# Reading an antibody interface on a DUF488 family protein, one swap at a time

Let's begin with the surface that the antibody covered. The target was a DUF488 family protein, and the binder sat across its helices and a neighbouring glycine-rich loop. It was a mixed landscape: greasy patches of leucine, alanine and tryptophan, broken up by charged and polar side chains. The structures and the effects of every swap were computed from modelled interfaces; nothing was measured at the bench.

Target sequence: MDRVLRMKRVYDPPAGDDGHRVLVDRLWPRGLAKEAARVDEWPKEVTPSTELRKWYHEDPDGRRDEFTRRYLHELDGPDQQAGLARLWAALGRGPVTLLTSAKDVAHSHVPVLVSVLEGKPGSGGHGGRPHGGGPKS

Starting antibody, heavy-chain and light-chain variable domains: VH: EVQLQQSGPELVKPGASVKISCKTSGYTFTDYLMYWVKQSLGKSLEWIGGNYPISGKTTYKQFFKGKATLTVDKSSSTAYMELRSLTSEDSAVYYCARTRLSRSGVFDFWGQGTSVTVSS VL: DIVMTQSQKFMSTSVGDRVSVTCKSSQNIYFYLAWYQQKPGQSPKALIYSASTRASGVPDHFTGSGSGTDFTLTISNVQSADLAEYFCQQGNLFPVTFGGGTKLEIK

Modelled complex:
Amino acid sequence: MDRVLRMKRVYDPPAGDDGHRVLVDRLWPRGLAKEAARVDEWPKEVTPSTELRKWYHEDPDGRRDEFTRRYLHELDGPDQQAGLARLWAALGRGPVTLLTSAKDVAHSHVPVLVSVLEGKPGSGGHGGRPHGGGPKS
Amino acid sequence: EVQLQQSGPELVKPGASVKISCKTSGYTFTDYLMYWVKQSLGKSLEWIGGNYPISGKTTYKQFFKGKATLTVDKSSSTAYMELRSLTSEDSAVYYCARTRLSRSGVFDFWGQGTSVTVSS
Amino acid sequence: DIVMTQSQKFMSTSVGDRVSVTCKSSQNIYFYLAWYQQKPGQSPKALIYSASTRASGVPDHFTGSGSGTDFTLTISNVQSADLAEYFCQQGNLFPVTFGGGTKLEIK
């Protein structure tokens, strides 16, 4: 069974094929009622720390590679590994859609998390996704 | 303290099978991946394959399909590798090693190794 | 498969020296590179991952650098306890692959 993993802005309307809808932001989206969002899971432990997020946003273009490295390091912790394991298990049960309020999803933390989840055994060669635009540098 | 304790050395005849165990402690077994690595005398490390214990899914490097069978027992937090139809080319030290889901790619804790010697 | 090449099979150095072990990948692996130390008769021990992040408990005289295809493990102020073989390993694509190793000898 092929795993289906998607990224989407939380403000985009829910779709029938979203499957399990997972909010991967540390804070709840402004102006969005919980009933309207249709979020099935909110694993804050797999999101970047507030400190790392603020640091990244001071210079996203210059800090992308180091942000990715630090975020991967944060994901090494036991709570983070437990959260990742639950998301992996959800992917075995059906489609998963990762949701964020980030305006530019491609330059957010979400592609890093997608690369982590797609790199598990049985997924095939999914490396390299966290480097979202080639040598931008 | 994370520990991976492997079963002891095996001295066996060609054609036999061996089953190596890797008992874990100090962490939640189902939250991590377990990989197996072969190291022949004087040679580099070769990845054999691995398990994701929460699902029981396995993956193998193509060369090792049919040679190795990887299993887990969640209740005892133990991973196993069975090597079948042994030949002298299977003589090596075999390691279990834990890796993280975070795609850091590192094998952060290793068993002590299990020596398998195949001699006629 | 991604081929990892450590062109220096053996290196000799003296206590107090600075030594660099190199590793080259056959294609871009970004920063998904780990270094391991294996002392005689022991299992490998992780030193560096993500090219430059030291594993827990690893002394700061080990530093990793590089990205893309060219990577370096630098051992500053070499100590007698650093006598070992050093392996690089890529974690970008399956199958996971290792370099051939570099044996560090101390004069």

Residue numbers simply count along each chain as shown. In the starting model, heavy-chain Arg100 formed a salt bridge with target Asp76, and heavy-chain Leu101 packed against target Leu84 and Ala85. Heavy-chain Tyr52 lay on target Trp88. On the other side, light-chain Phe31 covered target Thr68, Arg69 and Leu72, while light-chain Phe94 met target Pro121. This was our first reference, and each mutant was compared with the best design so far.

## Heavy-chain isoleucine 54 to valine

The first mutant carried a swap in the second heavy-chain loop, isoleucine 54 to valine. Its predicted affinity increased by a large margin, and it became the reference. Ile54 had only grazed target Ala85, Trp88 and Ala89; Val54 packed against all three. The smaller side chain probably fitted this greasy patch better. The whole pose also shifted: heavy-chain Asp31 gained contact with Ala85, while light-chain Tyr32 lost its contact with Leu72. The gain may therefore not belong to residue 54 alone.

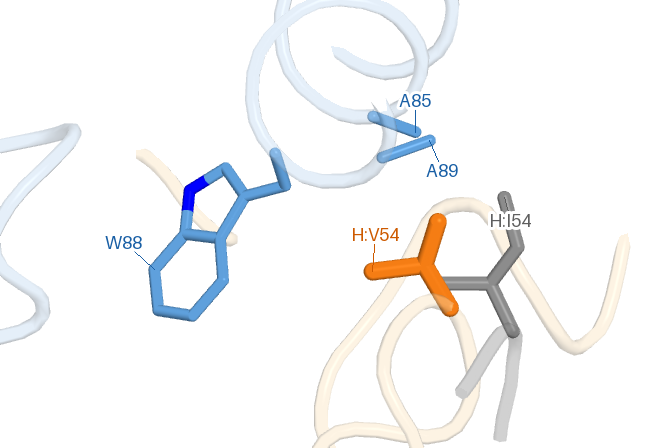
Close-up of heavy-chain isoleucine 54 to valine, with the old side chain in gray, the new one in orange, and target Ala85, Trp88 and Ala89 in blue. Dashes in these pictures mark polar contacts in a single prediction; the text follows the consensus of the predictions, so the two can differ.

## Light-chain leucine 93 to phenylalanine

Next came a swap in the third light-chain loop, leucine 93 to phenylalanine. The modelled interface deteriorated badly, and the reference stayed put. Leu93 had lightly brushed target Pro121, and Phe93 did no more than brush Gly122. The damage showed elsewhere: the pose moved, and heavy-chain Arg103 lost its salt bridge with target Asp76. Perhaps the larger ring was hard to accommodate here.

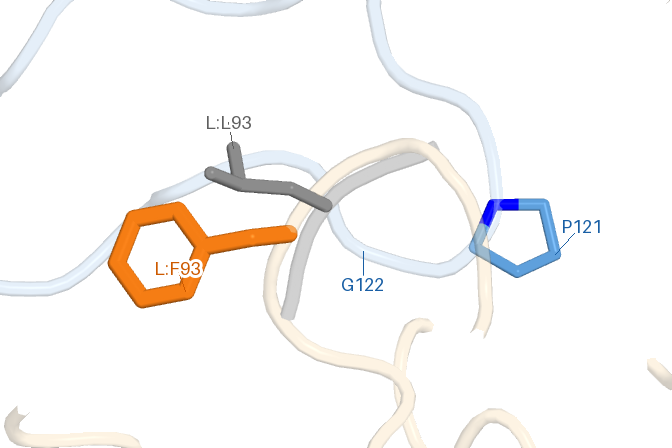
Close-up of light-chain leucine 93 to phenylalanine, with target Pro121 and Gly122.

## Heavy-chain arginine 103 to glutamine

We then moved to the third heavy-chain loop, where arginine 103 was swapped to glutamine. This mutant ranked better and was carried forward. Arg103 had packed on target Leu72 and Asp76 and formed a salt bridge with Asp76. Gln103 gave up that charge pairing but hydrogen-bonded to both Asp76 and the backbone of Leu72. A neutral, polar side chain seemed able to serve both partners. Light-chain Tyr49 and Thr53 also gained hydrogen bonds, to target His73 and Arg69 respectively.

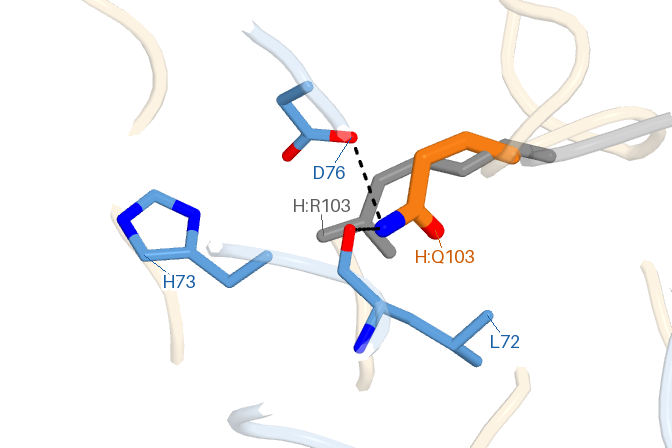
Close-up of heavy-chain arginine 103 to glutamine, with target Leu72, His73 and Asp76.

## Heavy-chain tyrosine 52 to tryptophan

In the next mutant, heavy-chain tyrosine 52 was swapped to tryptophan. Predicted affinity hardly moved, so the reference was kept. Tyr52 had packed on target Trp88 and Gly119 and hydrogen-bonded to the Gly119 backbone. Trp52 kept the packing and lost the hydrogen bond. One flat aromatic side chain had replaced another, which may be why so little changed.

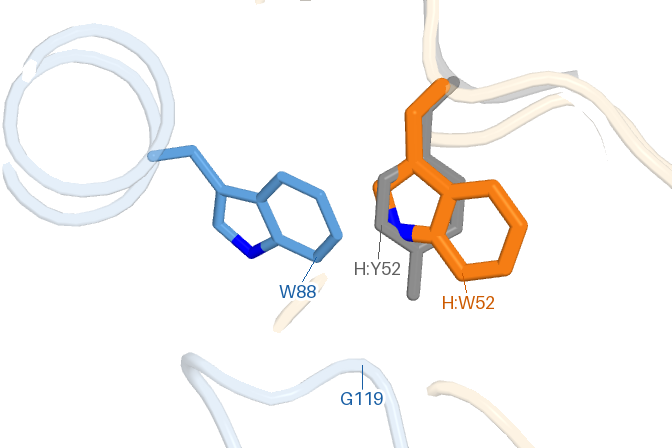
Close-up of heavy-chain tyrosine 52 to tryptophan, with target Trp88 and Gly119.

## Heavy-chain serine 104 to aspartate

Back in the third heavy-chain loop, serine 104 was swapped to aspartate. This mutant was expected to be a much weaker binder, and we left it behind. Ser104 had sat lightly beside target Gly119, Lys120 and Pro121. With Asp104, the model gave no placement we could trust, so there were no new contacts to read. A nearby lysine might have welcomed a negative charge, but the cost of confining that charge at the interface may have outweighed any such attraction.

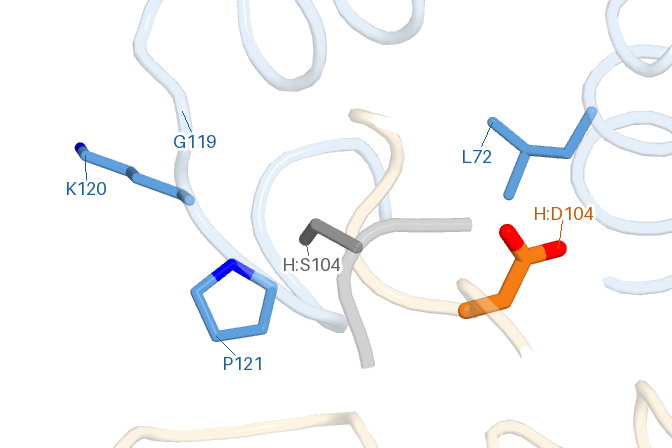
Close-up of heavy-chain serine 104 to aspartate, with the variant laid onto the earlier design's pose and target Leu72, Gly119, Lys120 and Pro121 shown.

## Heavy-chain glutamine 103 to lysine

Here the newly installed heavy-chain glutamine 103 was swapped to lysine. The mutant ranked far worse, and Gln103 stayed. Gln103 had been bonded to target Asp76 and to the Leu72 backbone; Lys103 left no reliable pose to inspect. A positive charge near Asp76 sounds attractive, but charge alone was evidently not enough. The contacts could not tell us more.

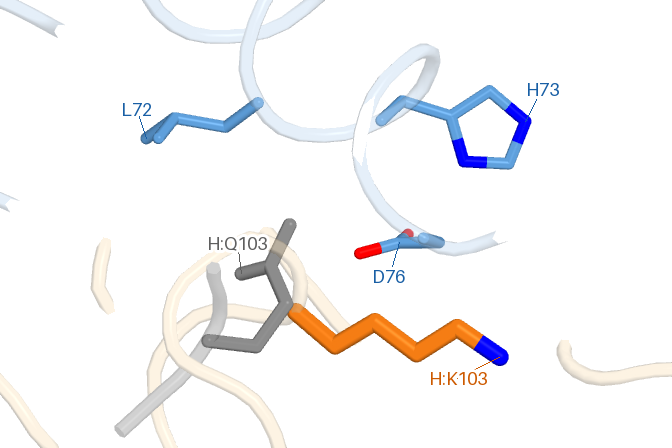
Close-up of heavy-chain glutamine 103 to lysine, with the variant laid onto the earlier design's pose and target Leu72, His73 and Asp76 shown.

## Light-chain tyrosine 32 to threonine

On the light-chain side, tyrosine 32 in the first loop was swapped to threonine. The mutant was predicted to bind far more weakly, and the reference held. Tyr32 had packed on target Gly122, Ser123 and His126, with hydrogen bonds to His126 and the Gly122 backbone. Threonine kept a hydroxyl but lost the aromatic ring and much of the size, which probably left the loop poorly covered. The model no longer offered a dependable pose.

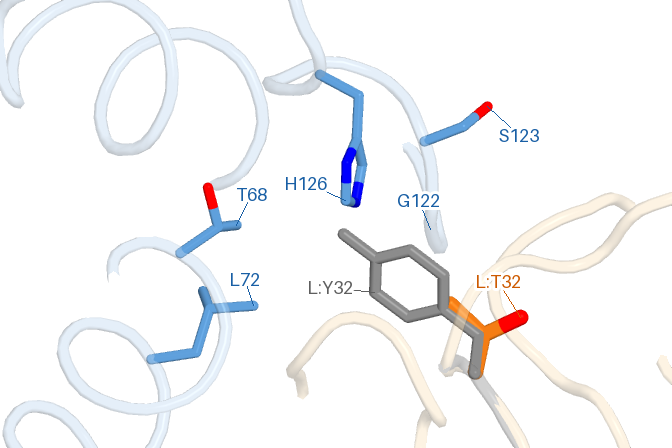
Close-up of light-chain tyrosine 32 to threonine, with the variant laid onto the earlier design's pose and target Thr68, Leu72, Gly122, Ser123 and His126 shown.

## Heavy-chain tyrosine 52 to arginine

We returned to heavy-chain tyrosine 52, this time with a swap to arginine. The ranking was about level with the reference, which was retained. Arg52 still packed on target Trp88 but lost both the packing and the hydrogen bond at Gly119. Heavy-chain Lys57 moved onto Trp88 as well, perhaps making up part of the loss. A long side chain could apparently cover the tryptophan without being aromatic.

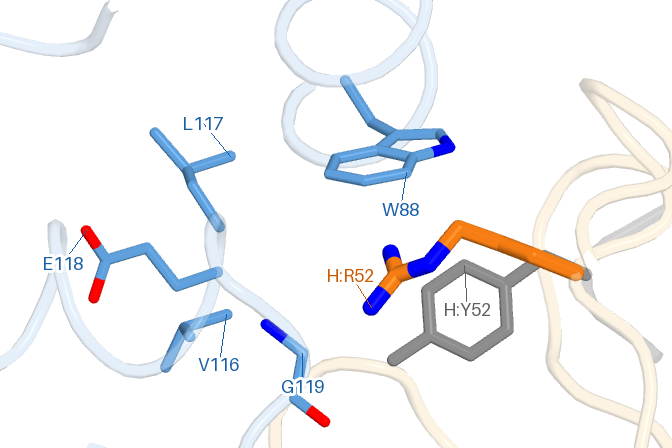
Close-up of heavy-chain tyrosine 52 to arginine, with target Trp88, Val116, Leu117, Glu118 and Gly119.

## Light-chain serine 50 to histidine

The second light-chain loop was next, with serine 50 swapped to histidine. This mutant ranked worse, and it was not adopted. That was puzzling, because the contacts looked richer. Ser50 had packed only on target Arg69, whereas His50 packed on Arg69 and Leu72 and made a backbone hydrogen bond to Arg69. Light-chain Asn92 even gained a backbone-to-backbone hydrogen bond with Gly122. The contacts did not explain the loss.

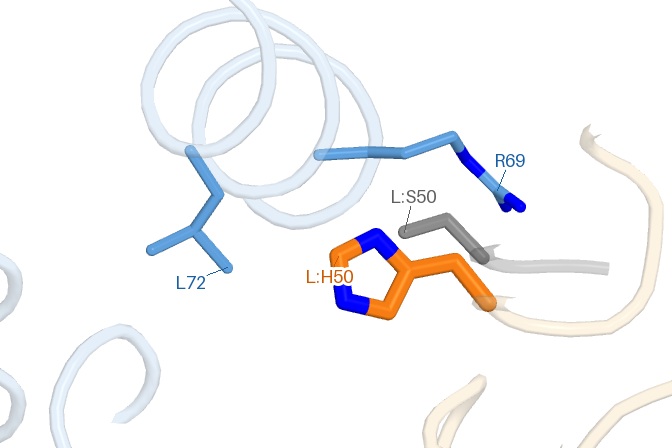
Close-up of light-chain serine 50 to histidine, with target Arg69 and Leu72.

## Light-chain serine 50 to threonine

At the same position, serine 50 was swapped to threonine. Predicted affinity was essentially unchanged, so Ser50 remained. Thr50 packed on target Arg69 and His73 and hydrogen-bonded to both. Meanwhile, heavy-chain Gln103 lost its bond to the Leu72 backbone, and light-chain Tyr49 lost its bond to His73. Local gains and distant losses may have cancelled out.

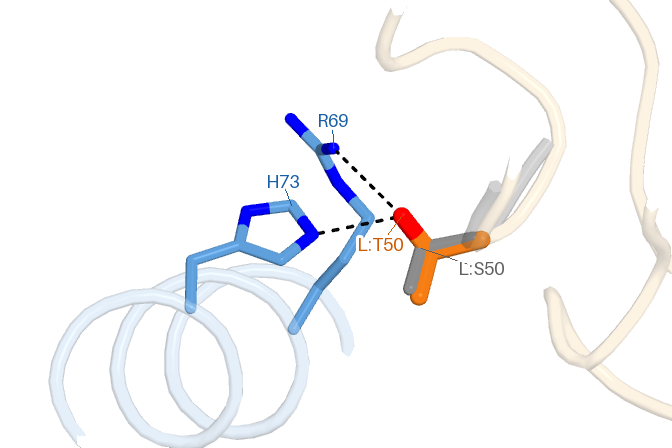
Close-up of light-chain serine 50 to threonine, with target Arg69 and His73.

## Light-chain phenylalanine 31 to glutamine

The following mutant swapped light-chain phenylalanine 31 to glutamine. The modelled interface deteriorated severely, and the swap was dropped. Phe31 had packed across target Thr68, Arg69 and Leu72. Gln31 gave no confident placement. Trading a large aromatic ring for a polar amide probably sacrificed greasy contact that this helical surface needed.

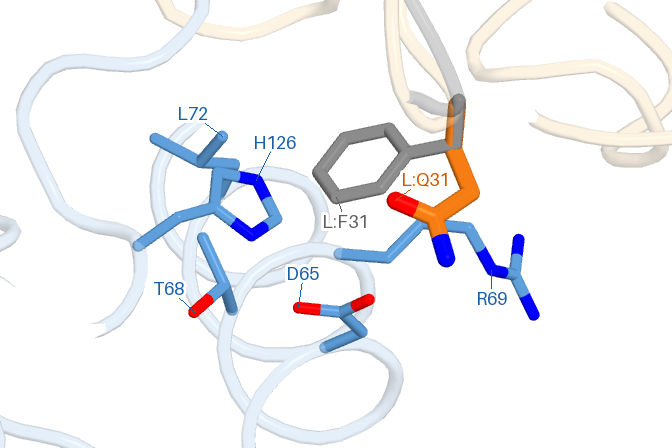
Close-up of light-chain phenylalanine 31 to glutamine, with the variant laid onto the earlier design's pose and target Asp65, Thr68, Arg69, Leu72 and His126 shown.

## Heavy-chain serine 102 to leucine

In the third heavy-chain loop, serine 102 was swapped to leucine. The mutant was expected to be a far weaker binder, and Ser102 stayed in the reference. That small serine had packed on target Leu75 and hydrogen-bonded to its backbone, as well as to Asp76 and Gln81. Leucine is bulkier, and its side chain cannot hydrogen-bond, a likely reason for the loss. Its modelled pose was too uncertain to interpret.

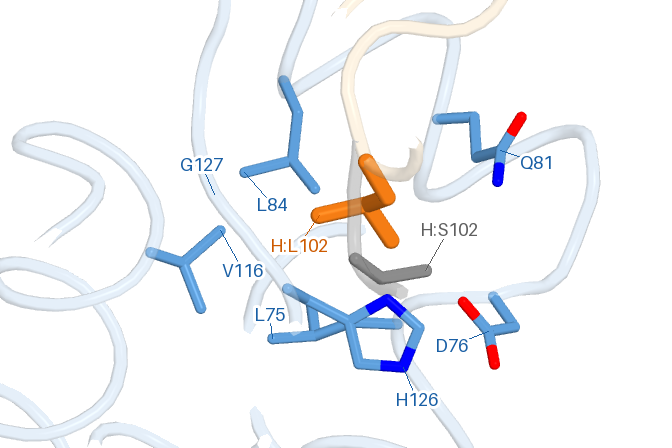
Close-up of heavy-chain serine 102 to leucine, with target Leu75, Asp76, Gln81, Leu84, Val116, His126 and Gly127.

## Heavy-chain threonine 30 to serine

A small swap followed in the first heavy-chain loop, threonine 30 to serine. The mutant ranked level with the reference, and Thr30 was kept. Both side chains only skimmed target Ala85. Heavy-chain Tyr52 lost its packing on Gly119, with no clear effect on the prediction. So similar a pair at the fringe of the contact area probably had little to contribute.

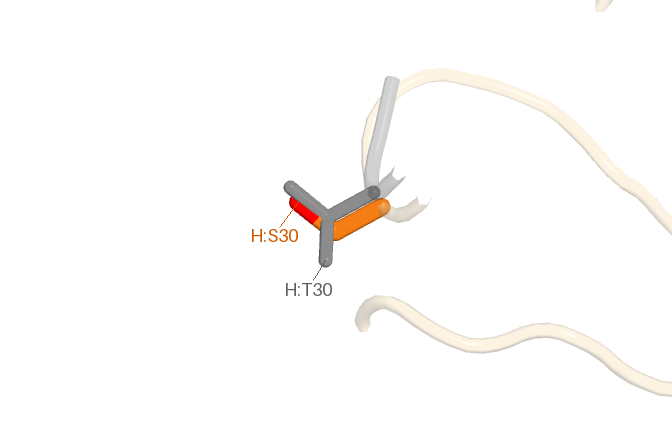
Close-up of heavy-chain threonine 30 to serine, with no target residue close enough to be drawn.

## Light-chain tyrosine 30 to lysine

Light-chain tyrosine 30 was then swapped to lysine. Predicted affinity stayed about where it was, and so did the reference. Tyr30 had packed on target His126; Lys30 left it and came only loosely near Asp65. Opposite charges at that new site may have offset the lost aromatic contact, though the contact was slight.

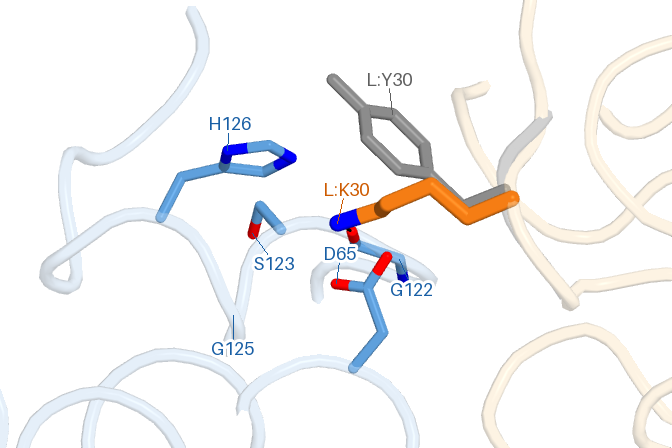
Close-up of light-chain tyrosine 30 to lysine, with target Asp65, Gly122, Ser123, Gly125 and His126.

## Light-chain phenylalanine 94 to methionine

In the third light-chain loop, phenylalanine 94 was swapped to methionine. The mutant ranked about the same, and Phe94 was retained. Phe94 had packed on target Pro121, while Met94 merely skirted Gly119. Heavy-chain Tyr52 lost its contacts with Gly119, and light-chain Gly91 lost its backbone-to-backbone hydrogen bond with Gly122. On contacts alone we would have expected a penalty, and they did not explain its absence.

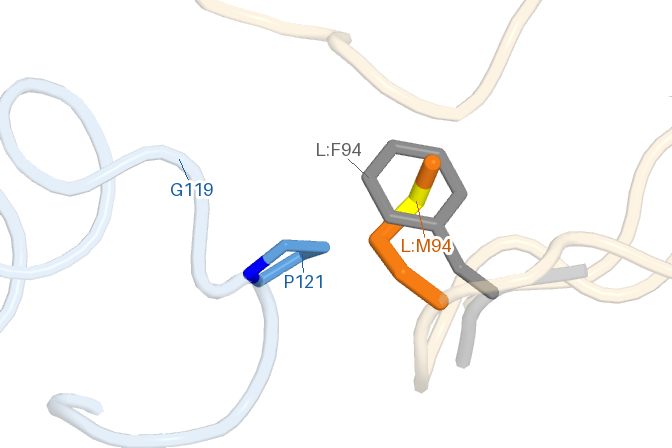
Close-up of light-chain phenylalanine 94 to methionine, with target Gly119 and Pro121.

## Light-chain tyrosine 32 to arginine

Light-chain tyrosine 32 came up again, now swapped to arginine. The mutant was predicted to bind far more weakly, and the reference did not change. The pose shifted, and Arg32 ended up just grazing target Trp88, away from Tyr32's partners at Gly122, Ser123 and His126. Heavy-chain Gln103 also lost its packing on Asp76. Arginine offered length, but not the tyrosine's uncharged aromatic ring, which may be what this site rewarded.

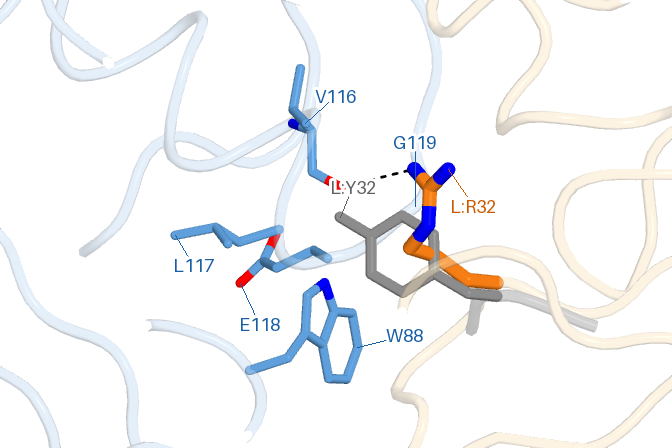
Close-up of light-chain tyrosine 32 to arginine, with the old binder laid onto the new pose and target Trp88, Val116, Leu117, Glu118 and Gly119 shown.

## Heavy-chain serine 104 to isoleucine

Finally, heavy-chain serine 104 was swapped to isoleucine. This mutant ranked better and replaced the reference. Where Ser104 had barely reached target Gly119, Lys120 and Pro121, Ile104 packed on all three. A larger, uncharged, greasy side chain seemed to suit this stretch of loop, in line with the poor showing of aspartate at the same position.

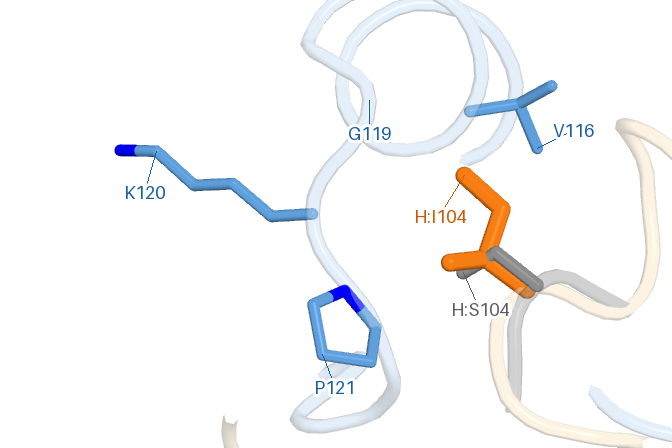
Close-up of heavy-chain serine 104 to isoleucine, with target Val116, Gly119, Lys120 and Pro121.

## The best design

The overall best was the mutant carrying heavy-chain Val54, Gln103 and Ile104 together. Its predicted affinity was far higher than that of the starting antibody, and its modelled interface was confident.

Best design, heavy-chain and light-chain variable domains: VH: EVQLQQSGPELVKPGASVKISCKTSGYTFTDYLMYWVKQSLGKSLEWIGGNYPVSGKTTYKQFFKGKATLTVDKSSSTAYMELRSLTSEDSAVYYCARTRLSQIGVFDFWGQGTSVTVSS VL: DIVMTQSQKFMSTSVGDRVSVTCKSSQNIYFYLAWYQQKPGQSPKALIYSASTRASGVPDHFTGSGSGTDFTLTISNVQSADLAEYFCQQGNLFPVTFGGGTKLEIK

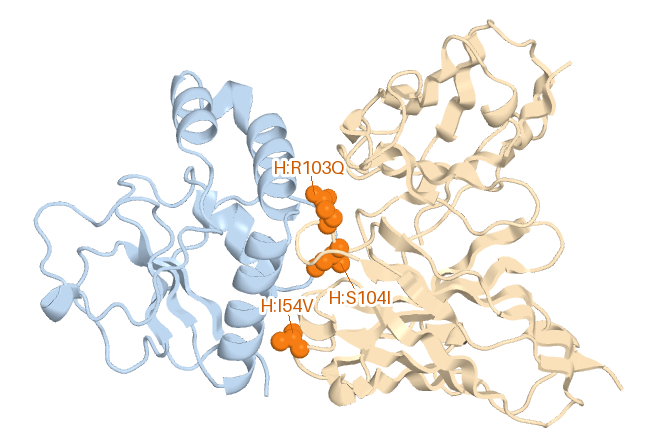
The whole final complex, with the target in pale blue, the binder in pale orange, and the side chains that differ from the start as orange spheres.

## What this target wants from a binder

The predictions favored a third heavy-chain loop that mixed polar and greasy side chains. Position 102 favored a small, hydrogen-bonding serine over leucine. Position 103 favored neutral glutamine near target Asp76 and Leu72; arginine was workable, but lysine fared badly. Position 104 favored greasy isoleucine against Gly119, Lys120 and Pro121, and aspartate was best avoided. Arg100 and Leu101 made prominent contacts but were never varied, so their importance was only suggested.

At heavy-chain position 54, valine was favored beside Ala85, Trp88 and Ala89, with the caveat that the pose moved too. On the light-chain, the predictions favored keeping aromatic Phe31 over the helix and Tyr32 over the loop at Gly122, Ser123 and His126. They also advised against phenylalanine at position 93 and histidine at position 50, though the contacts left the histidine result unexplained.

Other positions looked forgiving of the swaps tried: heavy-chain 30 and 52, and light-chain 30 and 94. Serine and threonine were also interchangeable at light-chain 50. For a next round, the predictions favored protecting the sensitive positions and exploring the tolerant ones, with binding itself still to be tested.